Interviewer: A strand phenylalanine lies among the hydrophobic side chains of this site on a bacterial response regulator. The target sequence is: MNDTTEQETPRRKKVLLIDDEEDFCFFVKLNLEKTGKYEVITTTSGETGLIMASKEHPDLVLLDIIMPDMNGGQVAGLLLDDANTKDIPVLFITAIASRSETQSQDGIIGGRMFIAKPVTAEELEIKIDSVLHE

The starting minibinder, 63 residues long, is: GRSEQRALLDFAFELIPEALEKGRKDIAIGAINAIPTIYRSGDPATLRETREEVEALKRELRQ

How is each candidate judged?

Designer: Against the parent sequence, meaning the best design so far. The interfaces are modelled and the effects on binding are predicted from them, not measured. Swaps are always in the binder, and the residues they touch are the target's.

Interviewer: What does L9M+L20Y+R40E do?

Designer: Binder Leu9 rests on target Ala76 and Leu20 on Ile96, while Arg40 pairs with Glu134 near Arg112. Predicted affinity falls. No reliable pose emerges, so the cause stays open.

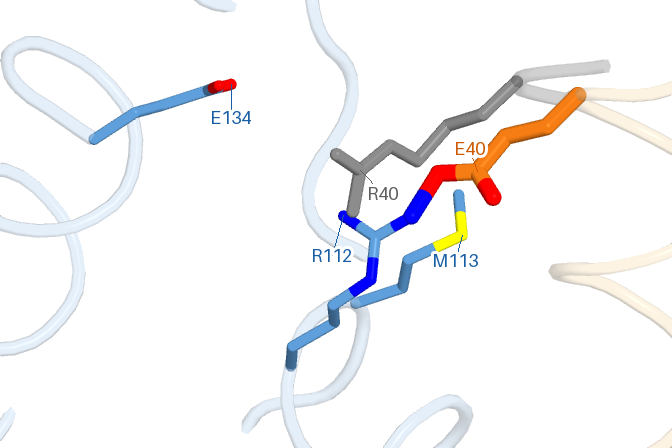
R40E is shown near target Arg112, Met113 and Glu134, with the old side chain gray, the new one orange and target residues blue. These views use one predicted model apiece and draw its polar contacts as dashes; the description keeps to bonds found in a majority of the models.

Interviewer: And Q5R+L9M?

Designer: These first-helix residues touch target Leu80 and Ala76, respectively. Predicted affinity falls, and the placement is uncertain. L9M is common to both candidates, but is not isolated.

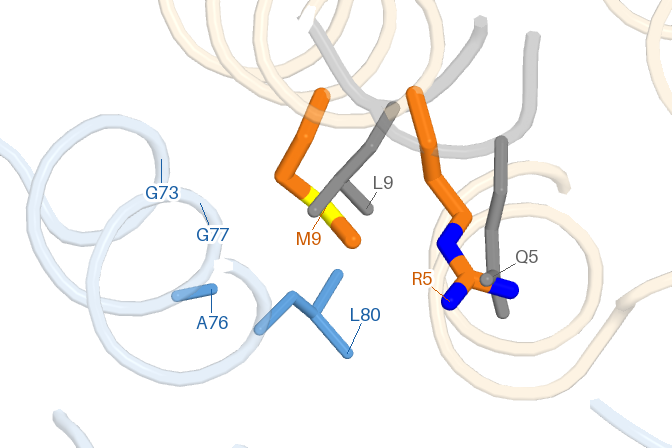
Q5R+L9M is shown with target Ala76, Gly77 and Leu80.

Interviewer: What about I16D+R40I?

Designer: Ile16 grazes target Ile65 and Ile96, and Arg40 has its salt bridge. This candidate's predicted affinity falls, with no dependable pose. A carboxylate beside those isoleucines may be costly.

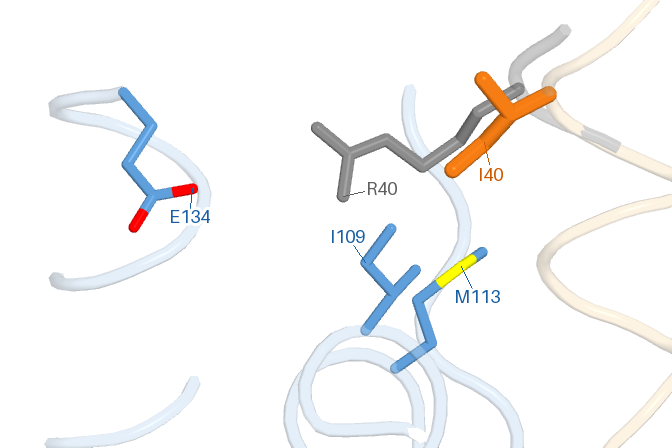
R40I is shown with target Ile109, Met113 and Glu134.

Interviewer: How does F13E+G30D fare?

Designer: Phe13 covers target Ile65, Gly72, Gly73 and Ala76; Gly30 has no steady partner. Predicted affinity falls. The pose is unresolved, but glycines leave backbone exposed, and that flat patch probably suits a ring better than a charge.

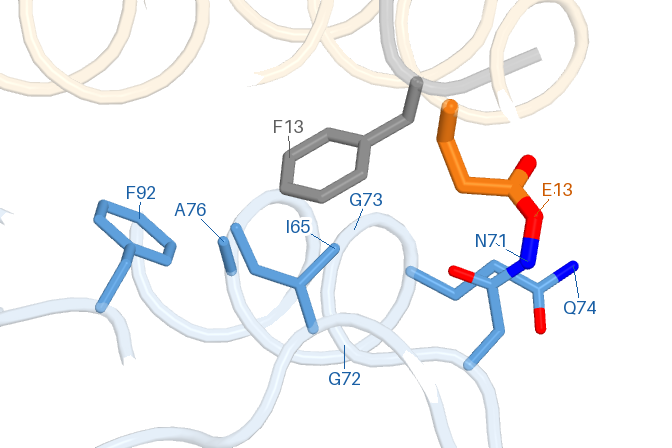
F13E is shown with target Ile65, Gly72, Gly73 and Ala76.

Interviewer: What happens with L9Q+P36A?

Designer: Leu9 meets target Ala76, and Pro36, in the second helix, meets Met113 and Phe114. There is a fall in predicted affinity, without a trustworthy pose. Both swaps remove nonpolar surface, which may loosen the packing.

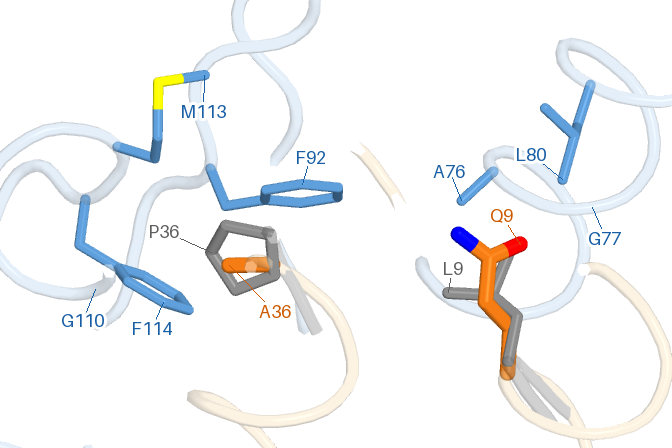
L9Q+P36A is laid onto the earlier pose, beside target Ala76, Met113 and Phe114.

Interviewer: And I29R+Y39F?

Designer: Ile29 touches target Ala97 and Glu101, while Tyr39 nestles among Ala76, Leu80, Val90 and the strand residue Phe92. Predicted affinity falls. With the placement uncertain, the added charge and the missing hydroxyl are both possible causes.

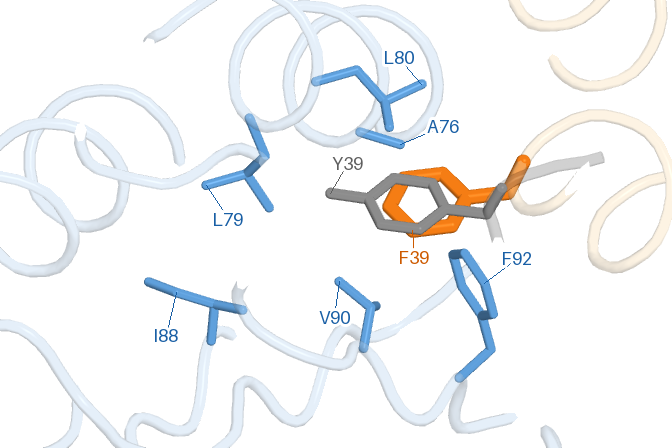
Y39F is shown with target Ala76, Leu80, Val90 and Phe92.

Interviewer: What about I16L+N33E?

Designer: Both positions are marginal: Ile16 brushes target Ile65 and Ile96, and Asn33 brushes Gly110 and Phe114. Predicted affinity rises, and both swaps enter the parent sequence. Leu16 only skims Ile65 and Glu33 only skims Gly110, so the contacts don't explain the gain.

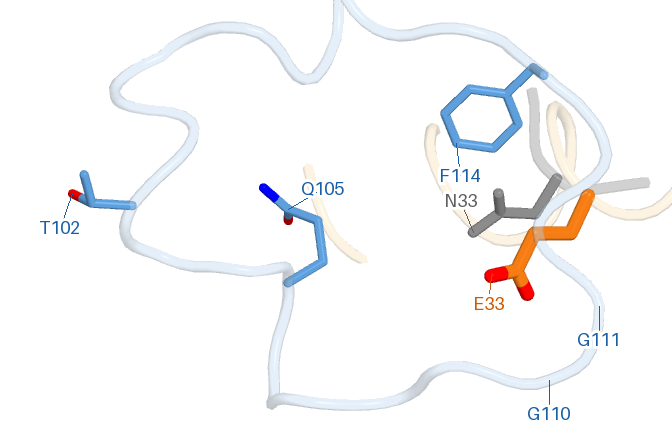
N33E is shown with target Gln105, Gly110 and Phe114.

Interviewer: How does L9F+F13P+I32L fare?

Designer: Leu9 sits on target Ala76, Phe13 on the glycine patch and Phe92, and Ile32 on Ile96 and Phe114. Predicted affinity falls sharply, leaving no credible pose. Proline removes the aromatic ring and may distort the first helix, though the other swaps could contribute.

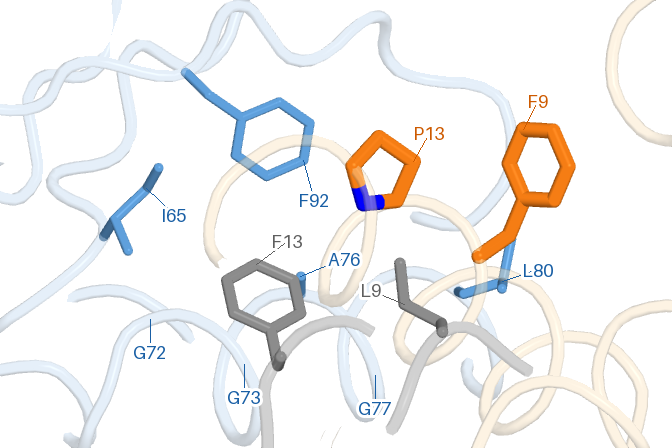
L9F+F13P is laid onto the earlier pose, beside target Gly72, Gly73, Ala76 and Phe92.

Interviewer: What does R2N+P17Y+A45K do?

Designer: Arg2 lies near target Lys86, a like charge; Pro17 and Ala45 have no steady partners. Predicted affinity rises, and all three swaps are carried forward. Tyr17 hydrogen-bonds to the backbone of target Ile65, Gly72 and Gly73 and leans on Ile66 and Asn71, while Asn2 and Lys45 make no lasting contact. The tyrosine is the likeliest contributor, but losing a repulsion or a helical proline could also help.

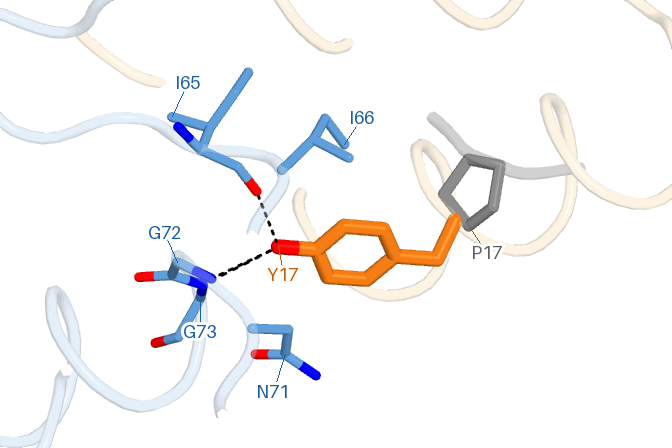
P17Y is shown with target Ile65, Ile66, Asn71, Gly72 and Gly73.

Interviewer: And I32F+I35R?

Designer: Ile32 fits against target Ile65, Ile96 and Phe114, and Ile35 against Phe92. Predicted affinity falls steeply. No pose is reliable, but extra bulk and a charge plausibly disrupt this hydrophobic centre.

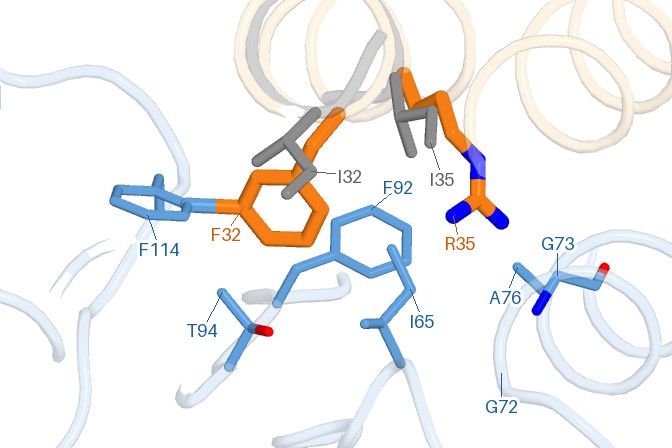
I32F+I35R is shown with target Ile65, Phe92 and Phe114.

Interviewer: What happens with E33L+Y39R?

Designer: Glu33 now touches target Ile109, and Tyr39 occupies its hydrophobic pocket. The fall in predicted affinity is large. Leu33 reaches target Gln105 and Ile108. Arg39 keeps Leu80 and hydrogen-bonds to the Ile88 backbone, which probably cannot repay losing Ala76, Val90 and Phe92.

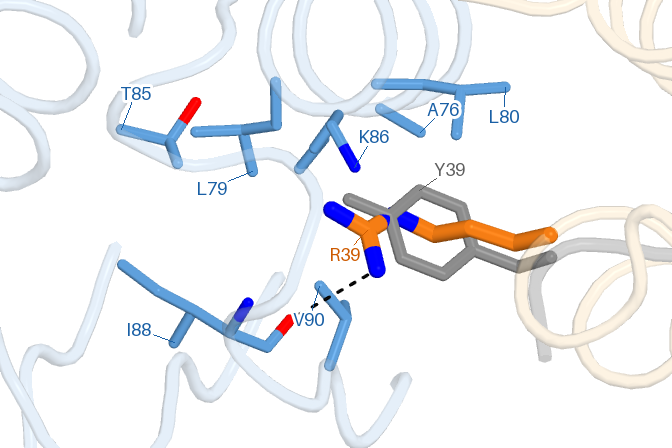
Y39R is shown with target Ala76, Leu80, Ile88 and Val90.

Interviewer: What about K25E+Y39F?

Designer: Lys25 hydrogen-bonds to the backbone of target Ile96 and forms a salt bridge with Glu101; Tyr39 is in its pocket. Predicted affinity holds about level, and the parent sequence stays. Phe39 keeps the pocket contacts and Glu25 rests on Ile96, though binder Tyr17 loses target Asn71. The hydroxyl at position 39 looks dispensable, which casts suspicion on I29R earlier.

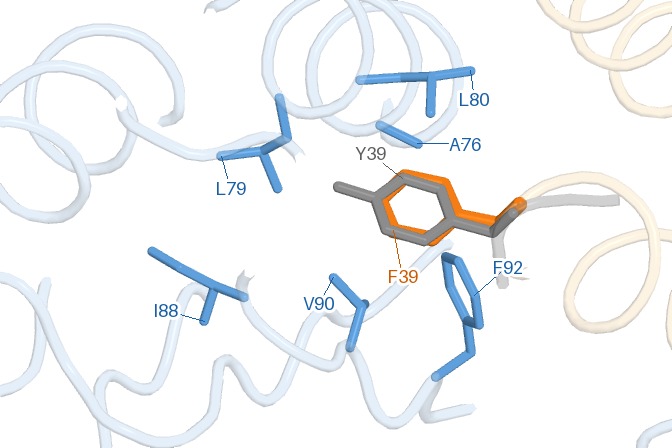
Y39F is shown with target Leu80, Ile88, Val90 and Phe92.

Interviewer: How does F13N+Y17Q+Y39V fare?

Designer: These rings serve the target's glycine patch, its adjoining backbone and the pocket, respectively. Predicted affinity falls. Asn13 hydrogen-bonds to the backbone of target Gly73, Gln17 finds no steady partner, and Val39 keeps only Ala76 and Phe92. The smaller side chains probably cover too little surface.

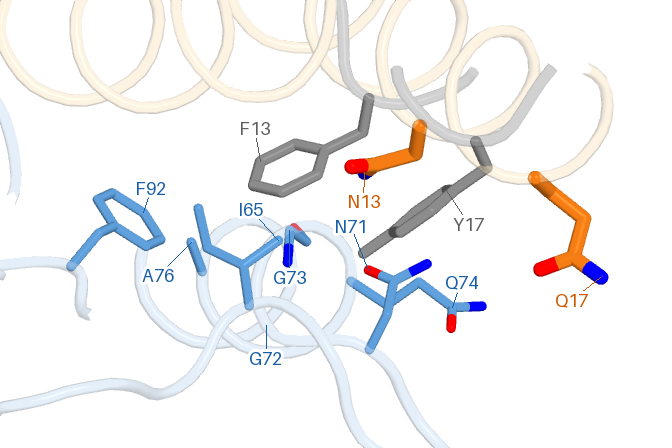
F13N+Y17Q is shown with target Ile65, Asn71, Gly72 and Gly73.

Interviewer: And F13N+Y17F?

Designer: Phe13 spans target Ile65, the glycines, Ala76 and Phe92, beside Tyr17's backbone hydrogen bonds. Predicted affinity falls a long way. Asn13 bonds to target Asn71 and touches Gly73. Phe17 keeps Ile66 and Asn71 but has no hydroxyl to offer the backbone, and binder Arg6 loses its bond to target Gly77. Lost packing and lost hydrogen bonds may both matter.

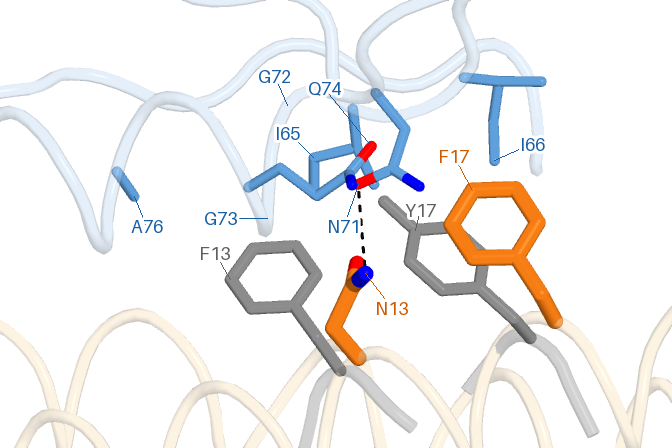
F13N+Y17F is shown with target Ile65, Ile66, Asn71 and Gly73.

Interviewer: What does L9M+P36K do?

Designer: Leu9 contacts target Ala76, and Pro36 now contacts Phe92 and Met113. Predicted affinity falls heavily, with no settled pose. Lysine may suit that nonpolar spot poorly, especially near target Arg112, but L9M remains suspect too.

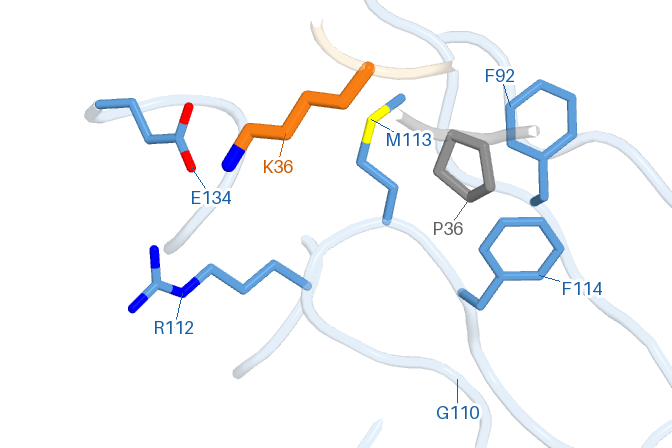
P36K is shown with target Phe92, Arg112 and Met113.

Interviewer: What about K25R+Y39E?

Designer: Lys25 holds target Ile96 and Glu101, and Tyr39 fills the pocket. Predicted affinity falls sharply, and the binder cannot be placed with confidence. Since arginine preserves the charge, a carboxylate in the hydrophobic pocket is the likelier problem.

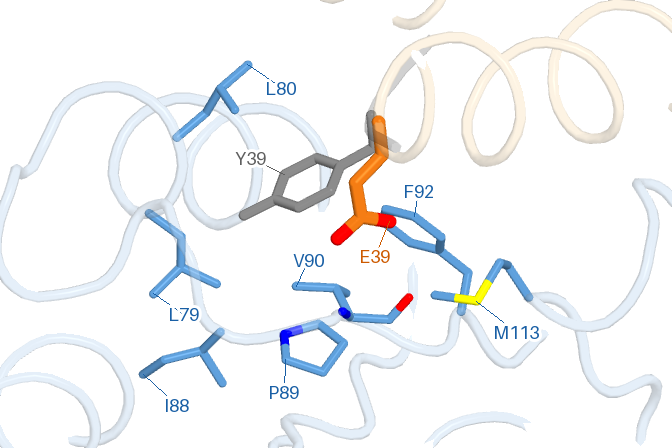
Y39E is laid onto the earlier pose, beside target Leu80, Val90 and Phe92.

Interviewer: And Q5Y+K25A?

Designer: Gln5 lies on target Leu80, and Lys25 reaches Ile96 and Glu101. A large fall in predicted affinity follows. Tyr5 hardly reaches Leu80, Ala25 has no steady contact, and binder Pro36 loses target Phe92. Given the level result with Glu25, reach may matter more than charge there, although Q5Y could also be responsible.

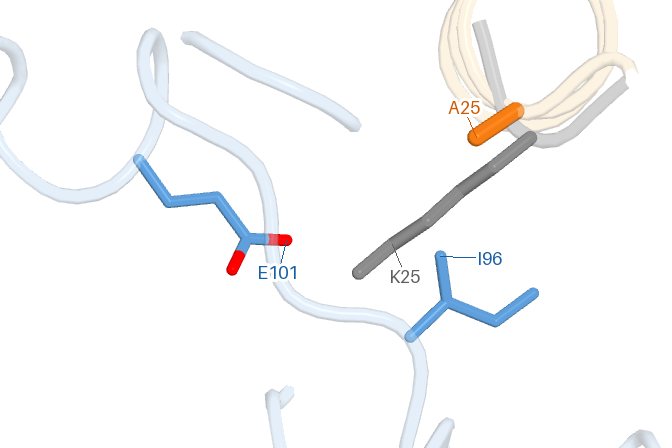
K25A is shown with target Ile96 and Glu101.

Interviewer: How does E49R+T50V fare?

Designer: Both residues are in the third helix, without steady target contact. Predicted affinity rises, and this candidate becomes the parent sequence. Arg49 and Val50 also stay off the target, so the contacts offer no explanation; an effect on the binder's own fold is possible.

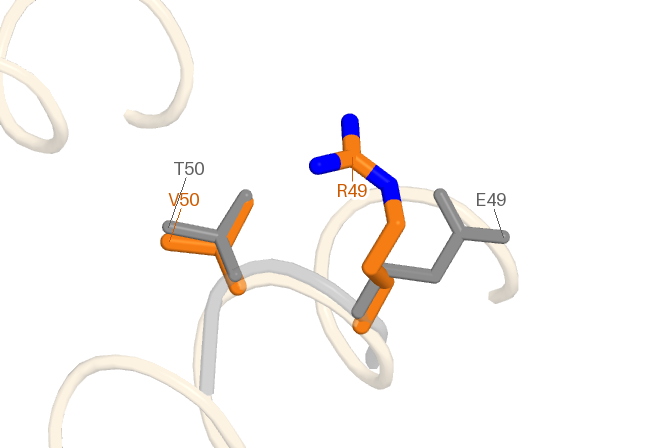
E49R+T50V is shown, with no target residue close enough to draw.

Interviewer: What happens with G1L+L9F+Y39L?

Designer: Gly1 grazes target Asp81, Leu9 meets Ala76, and Tyr39 sits in the pocket. Predicted affinity falls steeply, and the pose shifts. Leu1 has no steady partner, Phe9 spreads over target Ala76, Gly77 and Leu80, and Leu39 leaves the pocket for Met113. More bulk at position 9 and less at 39 may tip the binder out of register.

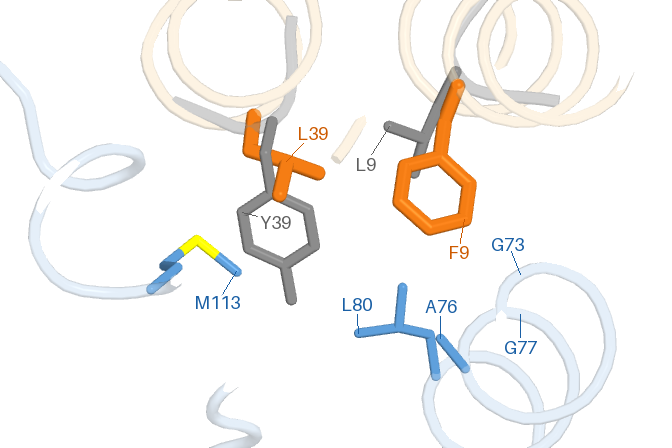
L9F+Y39L is shown with the old binder laid onto the new pose, beside target Ala76, Leu80 and Met113.

Interviewer: Which design comes out best overall?

Designer: The one carrying R2N+I16L+P17Y+N33E+A45K+E49R+T50V, whose predicted affinity is far above the start's and whose modelled interface is confident. Its sequence is: GNSEQRALLDFAFELLYEALEKGRKDIAIGAIEAIPTIYRSGDPKTLRRVREEVEALKRELRQ

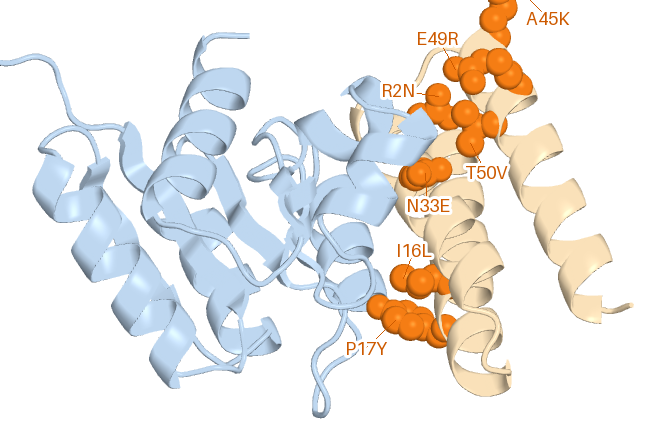
The final complex is shown with the target pale blue, the binder pale orange and side chains that differ from the start as orange spheres.

Interviewer: So what does this target want from a binder?

Designer: The predictions favor aromatic anchors around a hydrophobic centre. Binder Phe13 covers the target's glycine patch, Tyr17 offers a hydroxyl to the neighbouring backbone, and tyrosine or phenylalanine at 39 fills the pocket of target Ala76, Leu80, Val90 and Phe92. Around them, the favored designs keep nonpolar Leu9, Leu20, Ile29, Ile32, Ile35 and Pro36. At the rim, they keep Gln5 on target Leu80, Arg6 paired with target Asp81, and a side chain at 25 long enough to reach target Ile96.

The swaps come in groups, so each position's role is an inference. Still, the predictions disfavor charges in the hydrophobic centre, extra bulk at binder positions 9 and 32, and giving up the rings at 13, 17 and 39.